Mutating a nanobody against a Bradyrhizobium response regulator

The nanobody covered a patch formed by two helices and their adjoining loops on a Bradyrhizobium response regulator, where hydrophobic side chains lay among polar and acidic ones. All structures and binding outcomes here were computer predictions, not measurements.

Target sequence (possibly a single domain): MSGAVRVLVVEDEALICTSIEDAVVKSGFEACSVDSGEAALSTFLDGREGCRALLTEVNLGDGISGWGLARQIREITPNFPVVYMTSASAPD

Starting nanobody: QVQLVESGGALVQPGGSLRLSCAASGFTFRSAAVRWYRQAPGKEREWVAGMLISISLTSYEDSVKGRFTISRDDARNTVYLQMNSLKPEDTAVYYCNVLRGEDYWGQGTQVTVSS

A model of the two together, with the target as the first chain:
Amino acid sequence: MSGAVRVLVVEDEALICTSIEDAVVKSGFEACSVDSGEAALSTFLDGREGCRALLTEVNLGDGISGWGLARQIREITPNFPVVYMTSASAPD
Amino acid sequence: QVQLVESGGALVQPGGSLRLSCAASGFTFRSAAVRWYRQAPGKEREWVAGMLISISLTSYEDSVKGRFTISRDDARNTVYLQMNSLKPEDTAVYYCNVLRGEDYWGQGTQVTVSS
């Protein structure tokens, strides 16, 4: 066990996800990445991963959104750290 | 105070079935993640299965998929692990874990699969 904090990264675009993973690792963390909110909930539930924080895109396609994902996790662990990433541009 | 009691562990033959129970007191499961872990002699404790209670989402370790099923009974504040097609390698002490703000653990129940 490396002792580094593991971050659950949720991003549905593969190239963007890879870039985020690289940034997370460069910051001294470990990354555990998935491409949907549903996969993230399953990973959170899977105690083997041991993720301590969530870094999620807000818009995750047709499934649960980054907001909904964070809400579900925080219902269980209210102080769970969450950082939102959004591809939504500034207001038009 | 949260208290978890596992039960249902027994000696069974290969191919047999068991149902484990995890009864909780001191809280309702409403906002909890419930997990099952197991620890075989000389091995580290490993995650087996889990359920996010609020949305009934389940997840299983690959070696138990299709054989083990988590279910719940809200009226009894209890979660179950149905274990079918049991194998000798399933022999372990099975622990219930509840994550609600922090982790809570039961004392475990012994499952032995042997001829």

Residues were numbered sequentially along each chain, not by an antibody scheme. Target Leu41, Phe44, Leu45 and Ile76 formed the hydrophobic centre of the patch. Each candidate was made from and compared with the incumbent, the best design so far, and its mutations were carried forward only if it took the incumbent's place.

1. In p.Leu52Tyr/p.Leu99Phe, aromatic rings replaced CDR2 Leu52, which touched target Leu41, Leu45 and Ile76, and CDR3 Leu99, which touched target Phe44 and Ile76. The candidate came out behind in the prediction. It could not be placed reliably, perhaps because one or both rings crowded the hydrophobic centre.

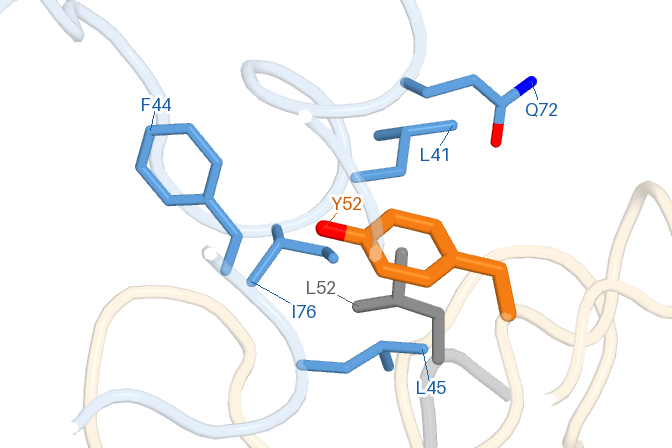
Mutation p.Leu52Tyr, old side chain gray and new orange, with target residues including Leu41, Leu45 and Ile76 in blue. Each close-up shows one of several predicted models, with close polar atoms joined by dashes; some don't hold up in repeat predictions, and the text doesn't count them.

2. The pair p.Gly50Val/p.Arg100Leu altered residues that only grazed target Leu45 and Ile76, respectively. By the model, this candidate was far less likely to bind. No dependable pose emerged, and valine may have needed room that was unavailable at binder position 50.

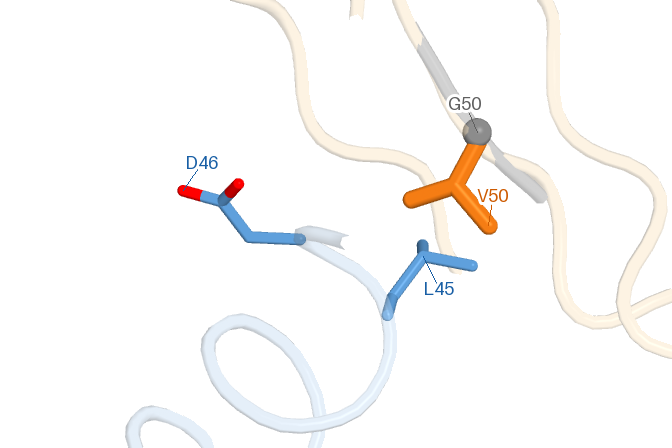
Mutation p.Gly50Val, overlaid on the earlier pose, near target Leu45 and Asp46.

3. Before p.Arg35Ser/p.Leu57Arg, CDR1 Arg35 hydrogen-bonded to the backbone of target Phe44 and Leu45, while CDR2 Leu57 rested on target Leu41. The calculation strongly disfavored the pair. The pose became uncertain, plausibly because serine could not reach the backbone or arginine brought charge against a hydrophobic surface.

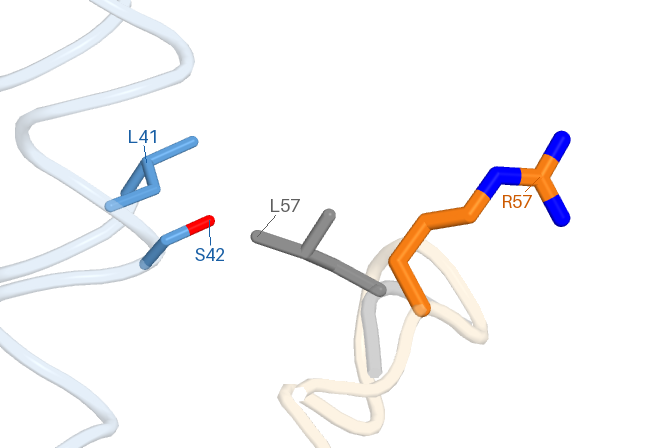
Mutation p.Leu57Arg, overlaid on the earlier pose, near target Leu41 and Ser42.

4. The single mutation p.Leu52Ile moved the branch point of the side chain lying against target Leu41, Leu45 and Ile76. It came out ahead in the prediction and gave a new incumbent. Isoleucine kept the same partners, and framework Trp47 gained contact with target Gly47, suggesting a better fit at unchanged volume.

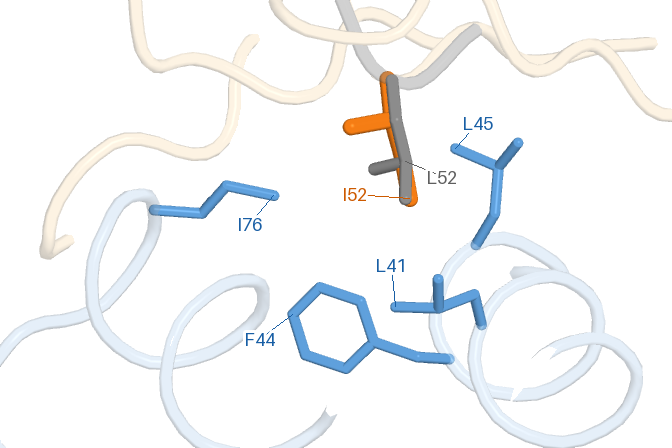
Mutation p.Leu52Ile among target Leu41, Phe44, Leu45 and Ile76.

5. In p.Ser56Gly/p.Leu57Phe, the serine had no consistent partner, whereas the leucine touched target Leu41 and Ser42. The pair was predicted to strengthen binding, and both mutations were retained. Phe57 spread across target Glu38, Leu41 and Leu45. Binder Arg35 and Trp47 gained packing against target Leu45, as did binder Ile55 against target Gln72, while contacts with target Gly47, Arg48 and Thr77 lapsed. The broad ring probably helped, although glycine may also have relaxed the loop.

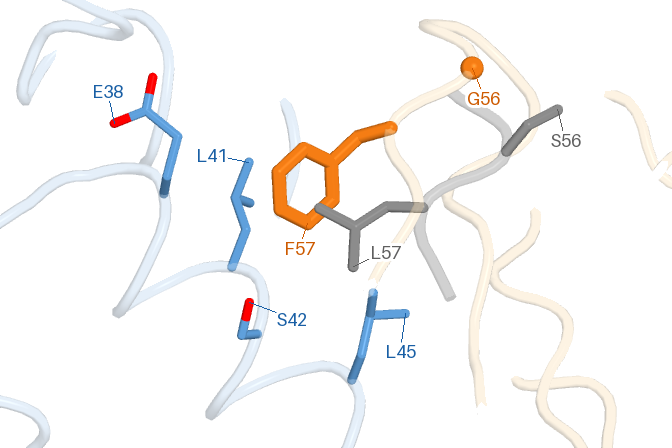
Mutations p.Ser56Gly/p.Leu57Phe beside target Glu38, Leu41, Ser42 and Leu45.

6. With p.Arg100Thr, CDR3 lost a charged side chain that had only brushed target Ile76. Predicted binding was essentially unchanged, and the incumbent stayed. Threonine made equally slight contact, suggesting that this side chain contributed little.

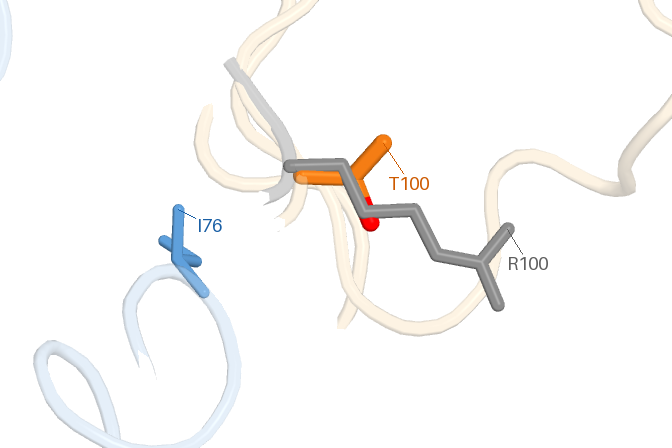
Mutation p.Arg100Thr near target Ile76.

7. Mutation p.Arg100Lys kept the positive charge at the same position beside target Ile76. The calculation put it level with the incumbent, which remained. Lysine also just brushed that residue, and an added contact between binder Phe57 and target Ser42 brought no evident benefit.

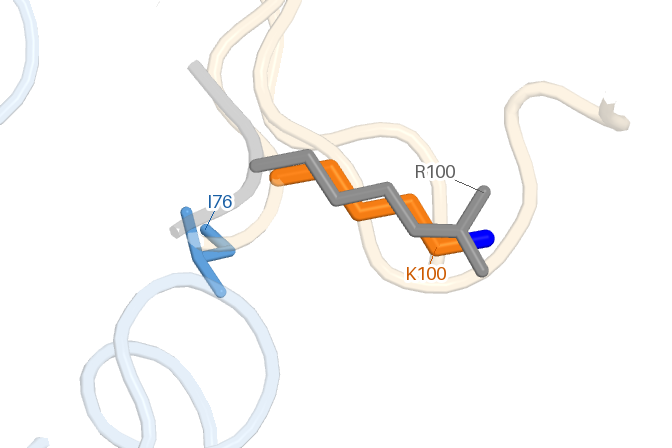
Mutation p.Arg100Lys near target Ile76.

8. In p.Phe57Asp, a short acid replaced the ring covering target Glu38, Leu41 and Leu45. This was predicted to weaken binding greatly. The model found no reliable arrangement, probably because hydrophobic packing was lost and the carboxylate faced the like charge of target Glu38.

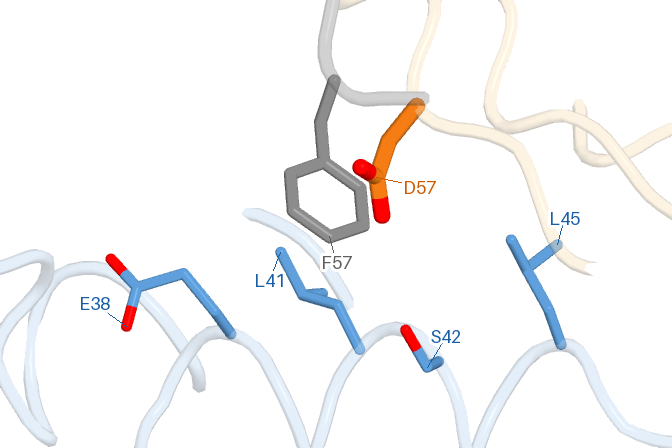
Mutation p.Phe57Asp beside target Glu38, Leu41, Ser42 and Leu45.

9. The pair p.Met51Gly/p.Gly101Trp changed a methionine that scarcely met target Leu45 and a glycine whose backbone hydrogen-bonded to that of target Ile76. It fell far behind in the prediction. The contacts did not explain this, since Trp101 kept the bond and added packing on target Pro78. Moving glycine into or out of either position may have disturbed loop conformation.

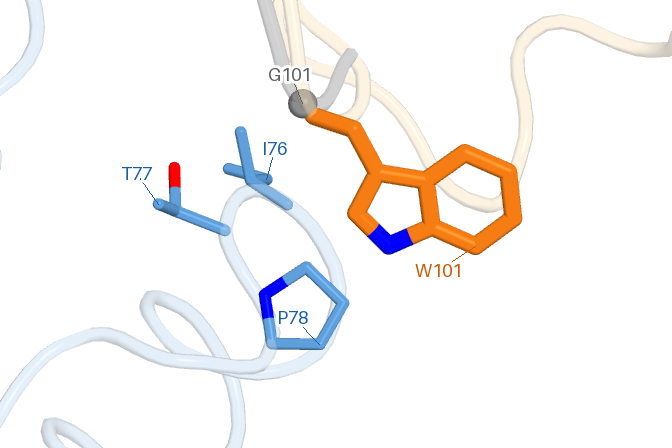
Mutation p.Gly101Trp beside target Ile76, Thr77 and Pro78.

10. In p.Gly50Arg/p.Leu99Phe, larger residues replaced the glycine near target Leu45 and the leucine against target Phe44 and Ile76. The candidate was much less likely to bind, by the model. Its pose was unresolved, as in earlier candidates that enlarged either position, so crowding at either site was plausible.

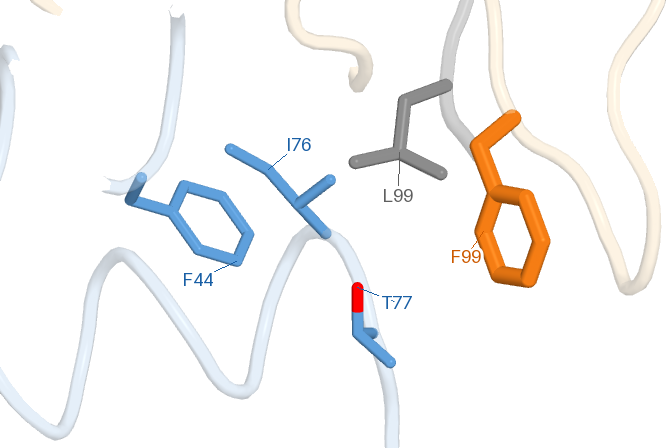
Mutation p.Leu99Phe, overlaid on the earlier pose, near target Phe44, Ile76 and Thr77.

11. Before p.Ala33Ser/p.Arg35Leu, the alanine sat against target Ile76, and the arginine both lay on target Leu45 and bonded to its backbone. The pair was heavily disfavored by the calculation. No trustworthy complex resulted. Leucine's side chain could not donate the hydrogen bond, and serine put a hydroxyl beside a hydrophobic residue, so either might have been responsible.

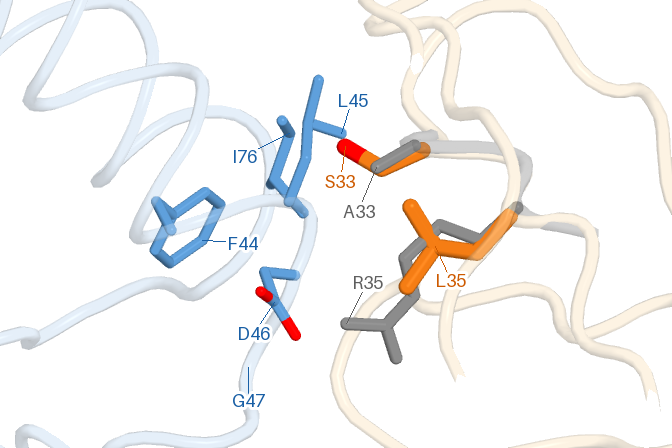
Mutations p.Ala33Ser/p.Arg35Leu, overlaid on the earlier pose, near target Phe44, Leu45 and Ile76.

12. Within CDR2, p.Ile55Val/p.Ser59Pro shortened the isoleucine touching target Gln72 and replaced the serine hydrogen-bonded to target Ser42. Predicted binding weakened sharply. Val55 kept its partner, and Pro59 touched target Ser42 and Leu45, but the hydrogen bond disappeared and binder Trp47 left target Leu45. These losses pointed to proline, though it was not tested alone.

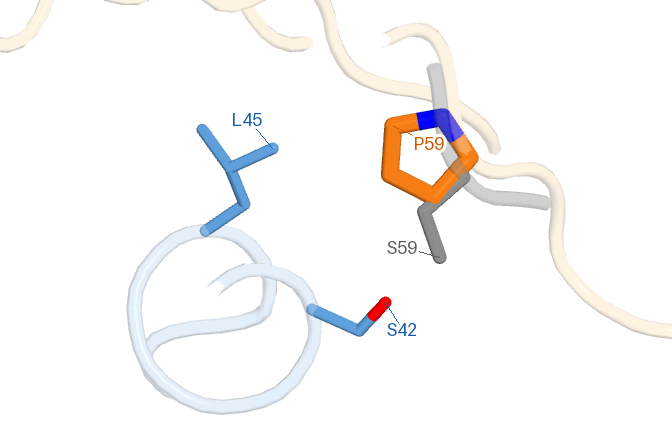
Mutation p.Ser59Pro beside target Ser42 and Leu45.

13. The pair p.Phe57Trp/p.Leu99Asn enlarged the ring over target Glu38, Leu41 and Leu45 and made the residue against target Phe44 and Ile76 polar. The prediction placed it far behind the incumbent. Its position on the target was uncertain, possibly because the indole was too large or the amide was costly to bury.

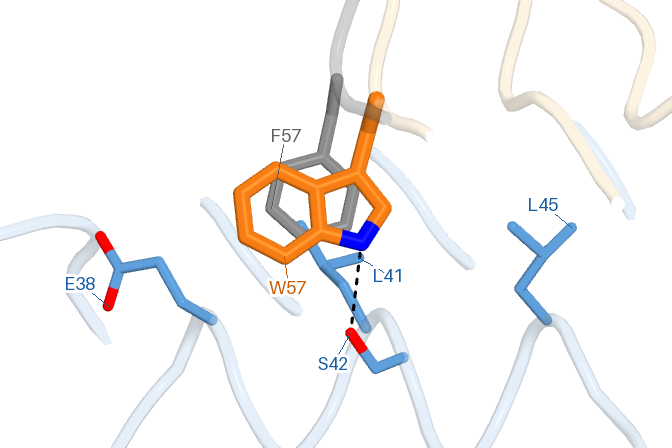
Mutation p.Phe57Trp beside target Glu38, Leu41, Ser42 and Leu45.

14. In p.Phe57Leu/p.Gly101Phe, that same ring reverted to leucine, and the glycine bonded to target Ile76 acquired a side chain. The calculation disfavored the candidate. Phe101 kept the backbone bond and reached target Pro78, but Leu57 touched only target Leu41. Binder Arg35 and Ile55 lost packing, and binder Ser59 lost its hydrogen bond. Reduced coverage of the helix was a likely contributor.

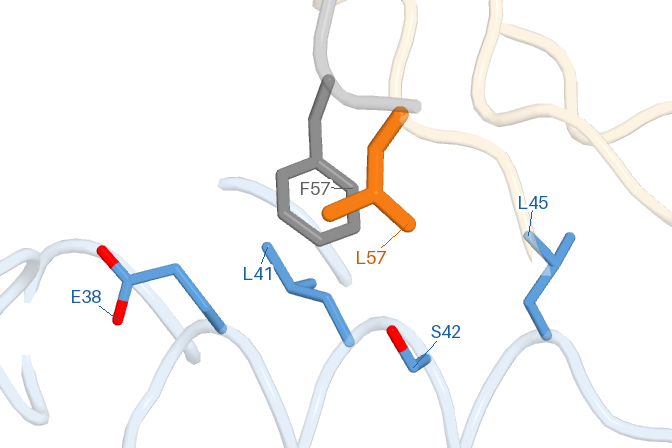
Mutation p.Phe57Leu beside target Glu38, Leu41, Ser42 and Leu45.

15. Mutation p.Gly50Asn changed only the glycine that grazed target Leu45. It was predicted to weaken binding severely. Asn50 now pressed on that leucine, while binder Trp47 lost contact with it and binder Ser59 parted from target Ser42. A side chain here apparently displaced its neighbours, consistent with the valine and arginine candidates.

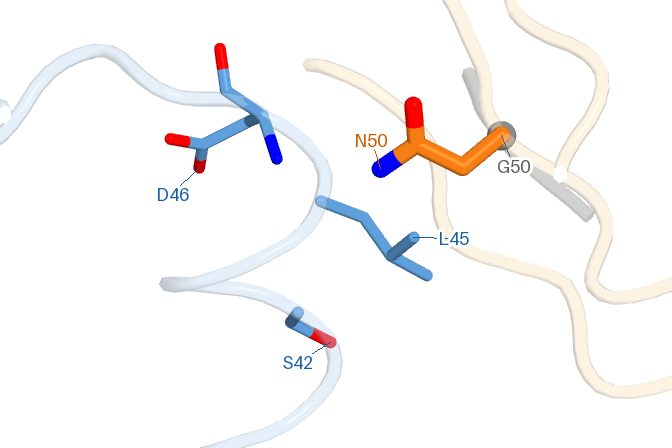
Mutation p.Gly50Asn near target Ser42, Leu45 and Asp46.

16. With p.Arg35Trp, an indole replaced the arginine that touched target Leu45 and bonded to its backbone. The candidate was about as likely to bind, by the model, and was not adopted. Tryptophan preserved both interactions, suggesting that reach and a hydrogen-bond donor mattered more than charge. New contacts from binder Trp47 to target Leu45, Gly47 and Arg48 may have balanced those lost with target Ser42 and Phe44.

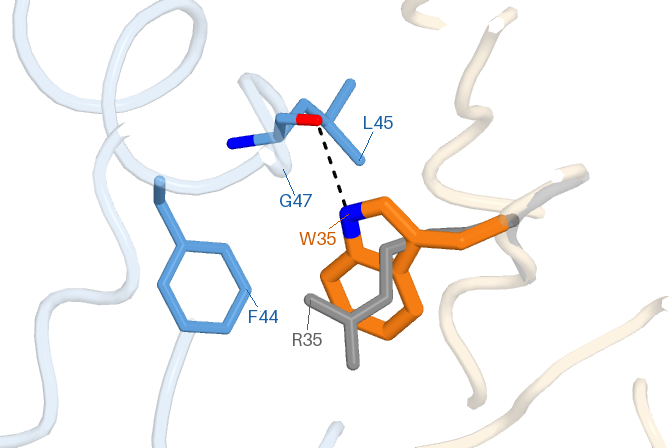
Mutation p.Arg35Trp, with the earlier binder overlaid on the new pose, near target Phe44, Leu45 and Gly47.

17. The pair p.Ala32Ser/p.Ile55Thr introduced hydroxyls where alanine had skimmed target Ile76 and isoleucine had rested on target Gln72. The calculation favored this candidate, and it became the incumbent. Thr55 kept the packing and hydrogen-bonded to the glutamine, which lost its bond to binder Ser54. Ser32 remained marginal, so the polar match at position 55 was the likelier cause, though it was not isolated.

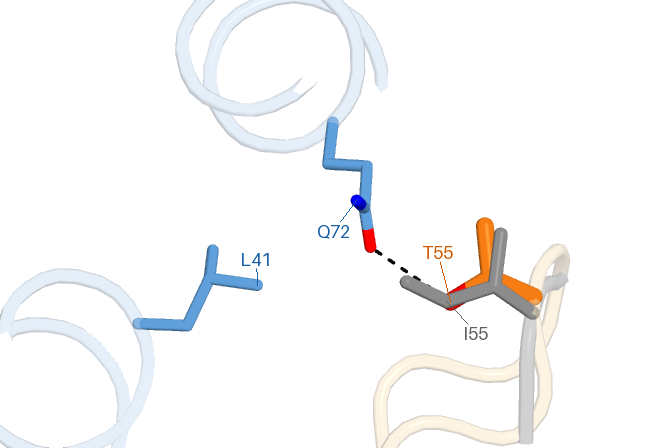
Mutation p.Ile55Thr near target Leu41 and Gln72.

18. Mutation p.Ser31Gly removed the CDR1 side chain lying against target Glu75. The prediction hardly moved, and the incumbent stood. Gly31 only skirted target Glu75 and Ile76, implying that the serine's contact had been dispensable.

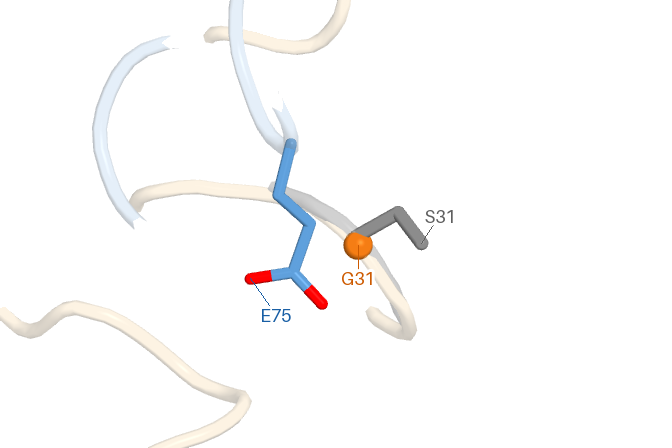
Mutation p.Ser31Gly beside target Glu75.

The best design was candidate 17, carrying p.Ala32Ser/p.Leu52Ile/p.Ile55Thr/p.Ser56Gly/p.Leu57Phe. It came out far ahead of the starting nanobody in the prediction, with a confidently modelled interface.

Final nanobody: QVQLVESGGALVQPGGSLRLSCAASGFTFRSSAVRWYRQAPGKEREWVAGMIISTGFTSYEDSVKGRFTISRDDARNTVYLQMNSLKPEDTAVYYCNVLRGEDYWGQGTQVTVSS

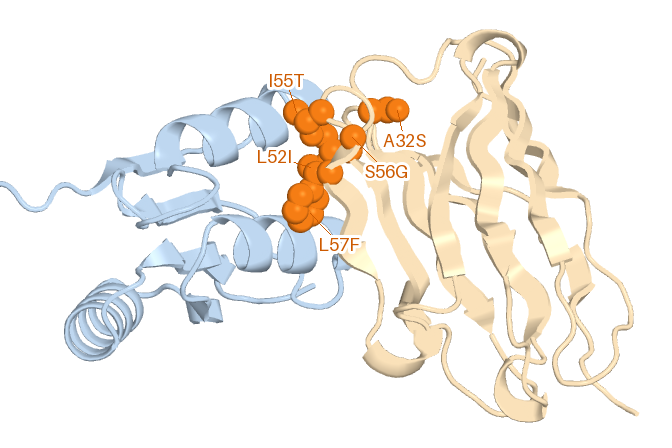
The final complex, with the target pale blue, the binder pale orange and side chains that differ from the start as orange spheres.

The predictions favored a binder that covered target Leu41, Phe44, Leu45 and Ile76 with closely fitted hydrophobic residues: alanine at binder position 33, isoleucine at 52, phenylalanine at 57 and leucine at 99. Around this centre, they favored a long hydrogen-bond donor at 35, arginine or tryptophan, for the backbone of target Leu45, and small hydroxyl residues at 55 and 59 for target Gln72 and Ser42. Binder Tyr37 and Gly101 also bonded to the target backbone at Asp46 and Ile76, respectively, and binder Ser54 bonded to target Glu75. Binder positions 31 and 100 tolerated the single mutations tried.

The clearest things to avoid, by the model, were an acid at binder position 57 and a side chain in place of its Gly50. Candidates with aromatic rings at 52, 99 or 101, shorter residues at 35, proline at 59 or asparagine at 99 were also disfavored, although each carried a second mutation that could have shared the blame.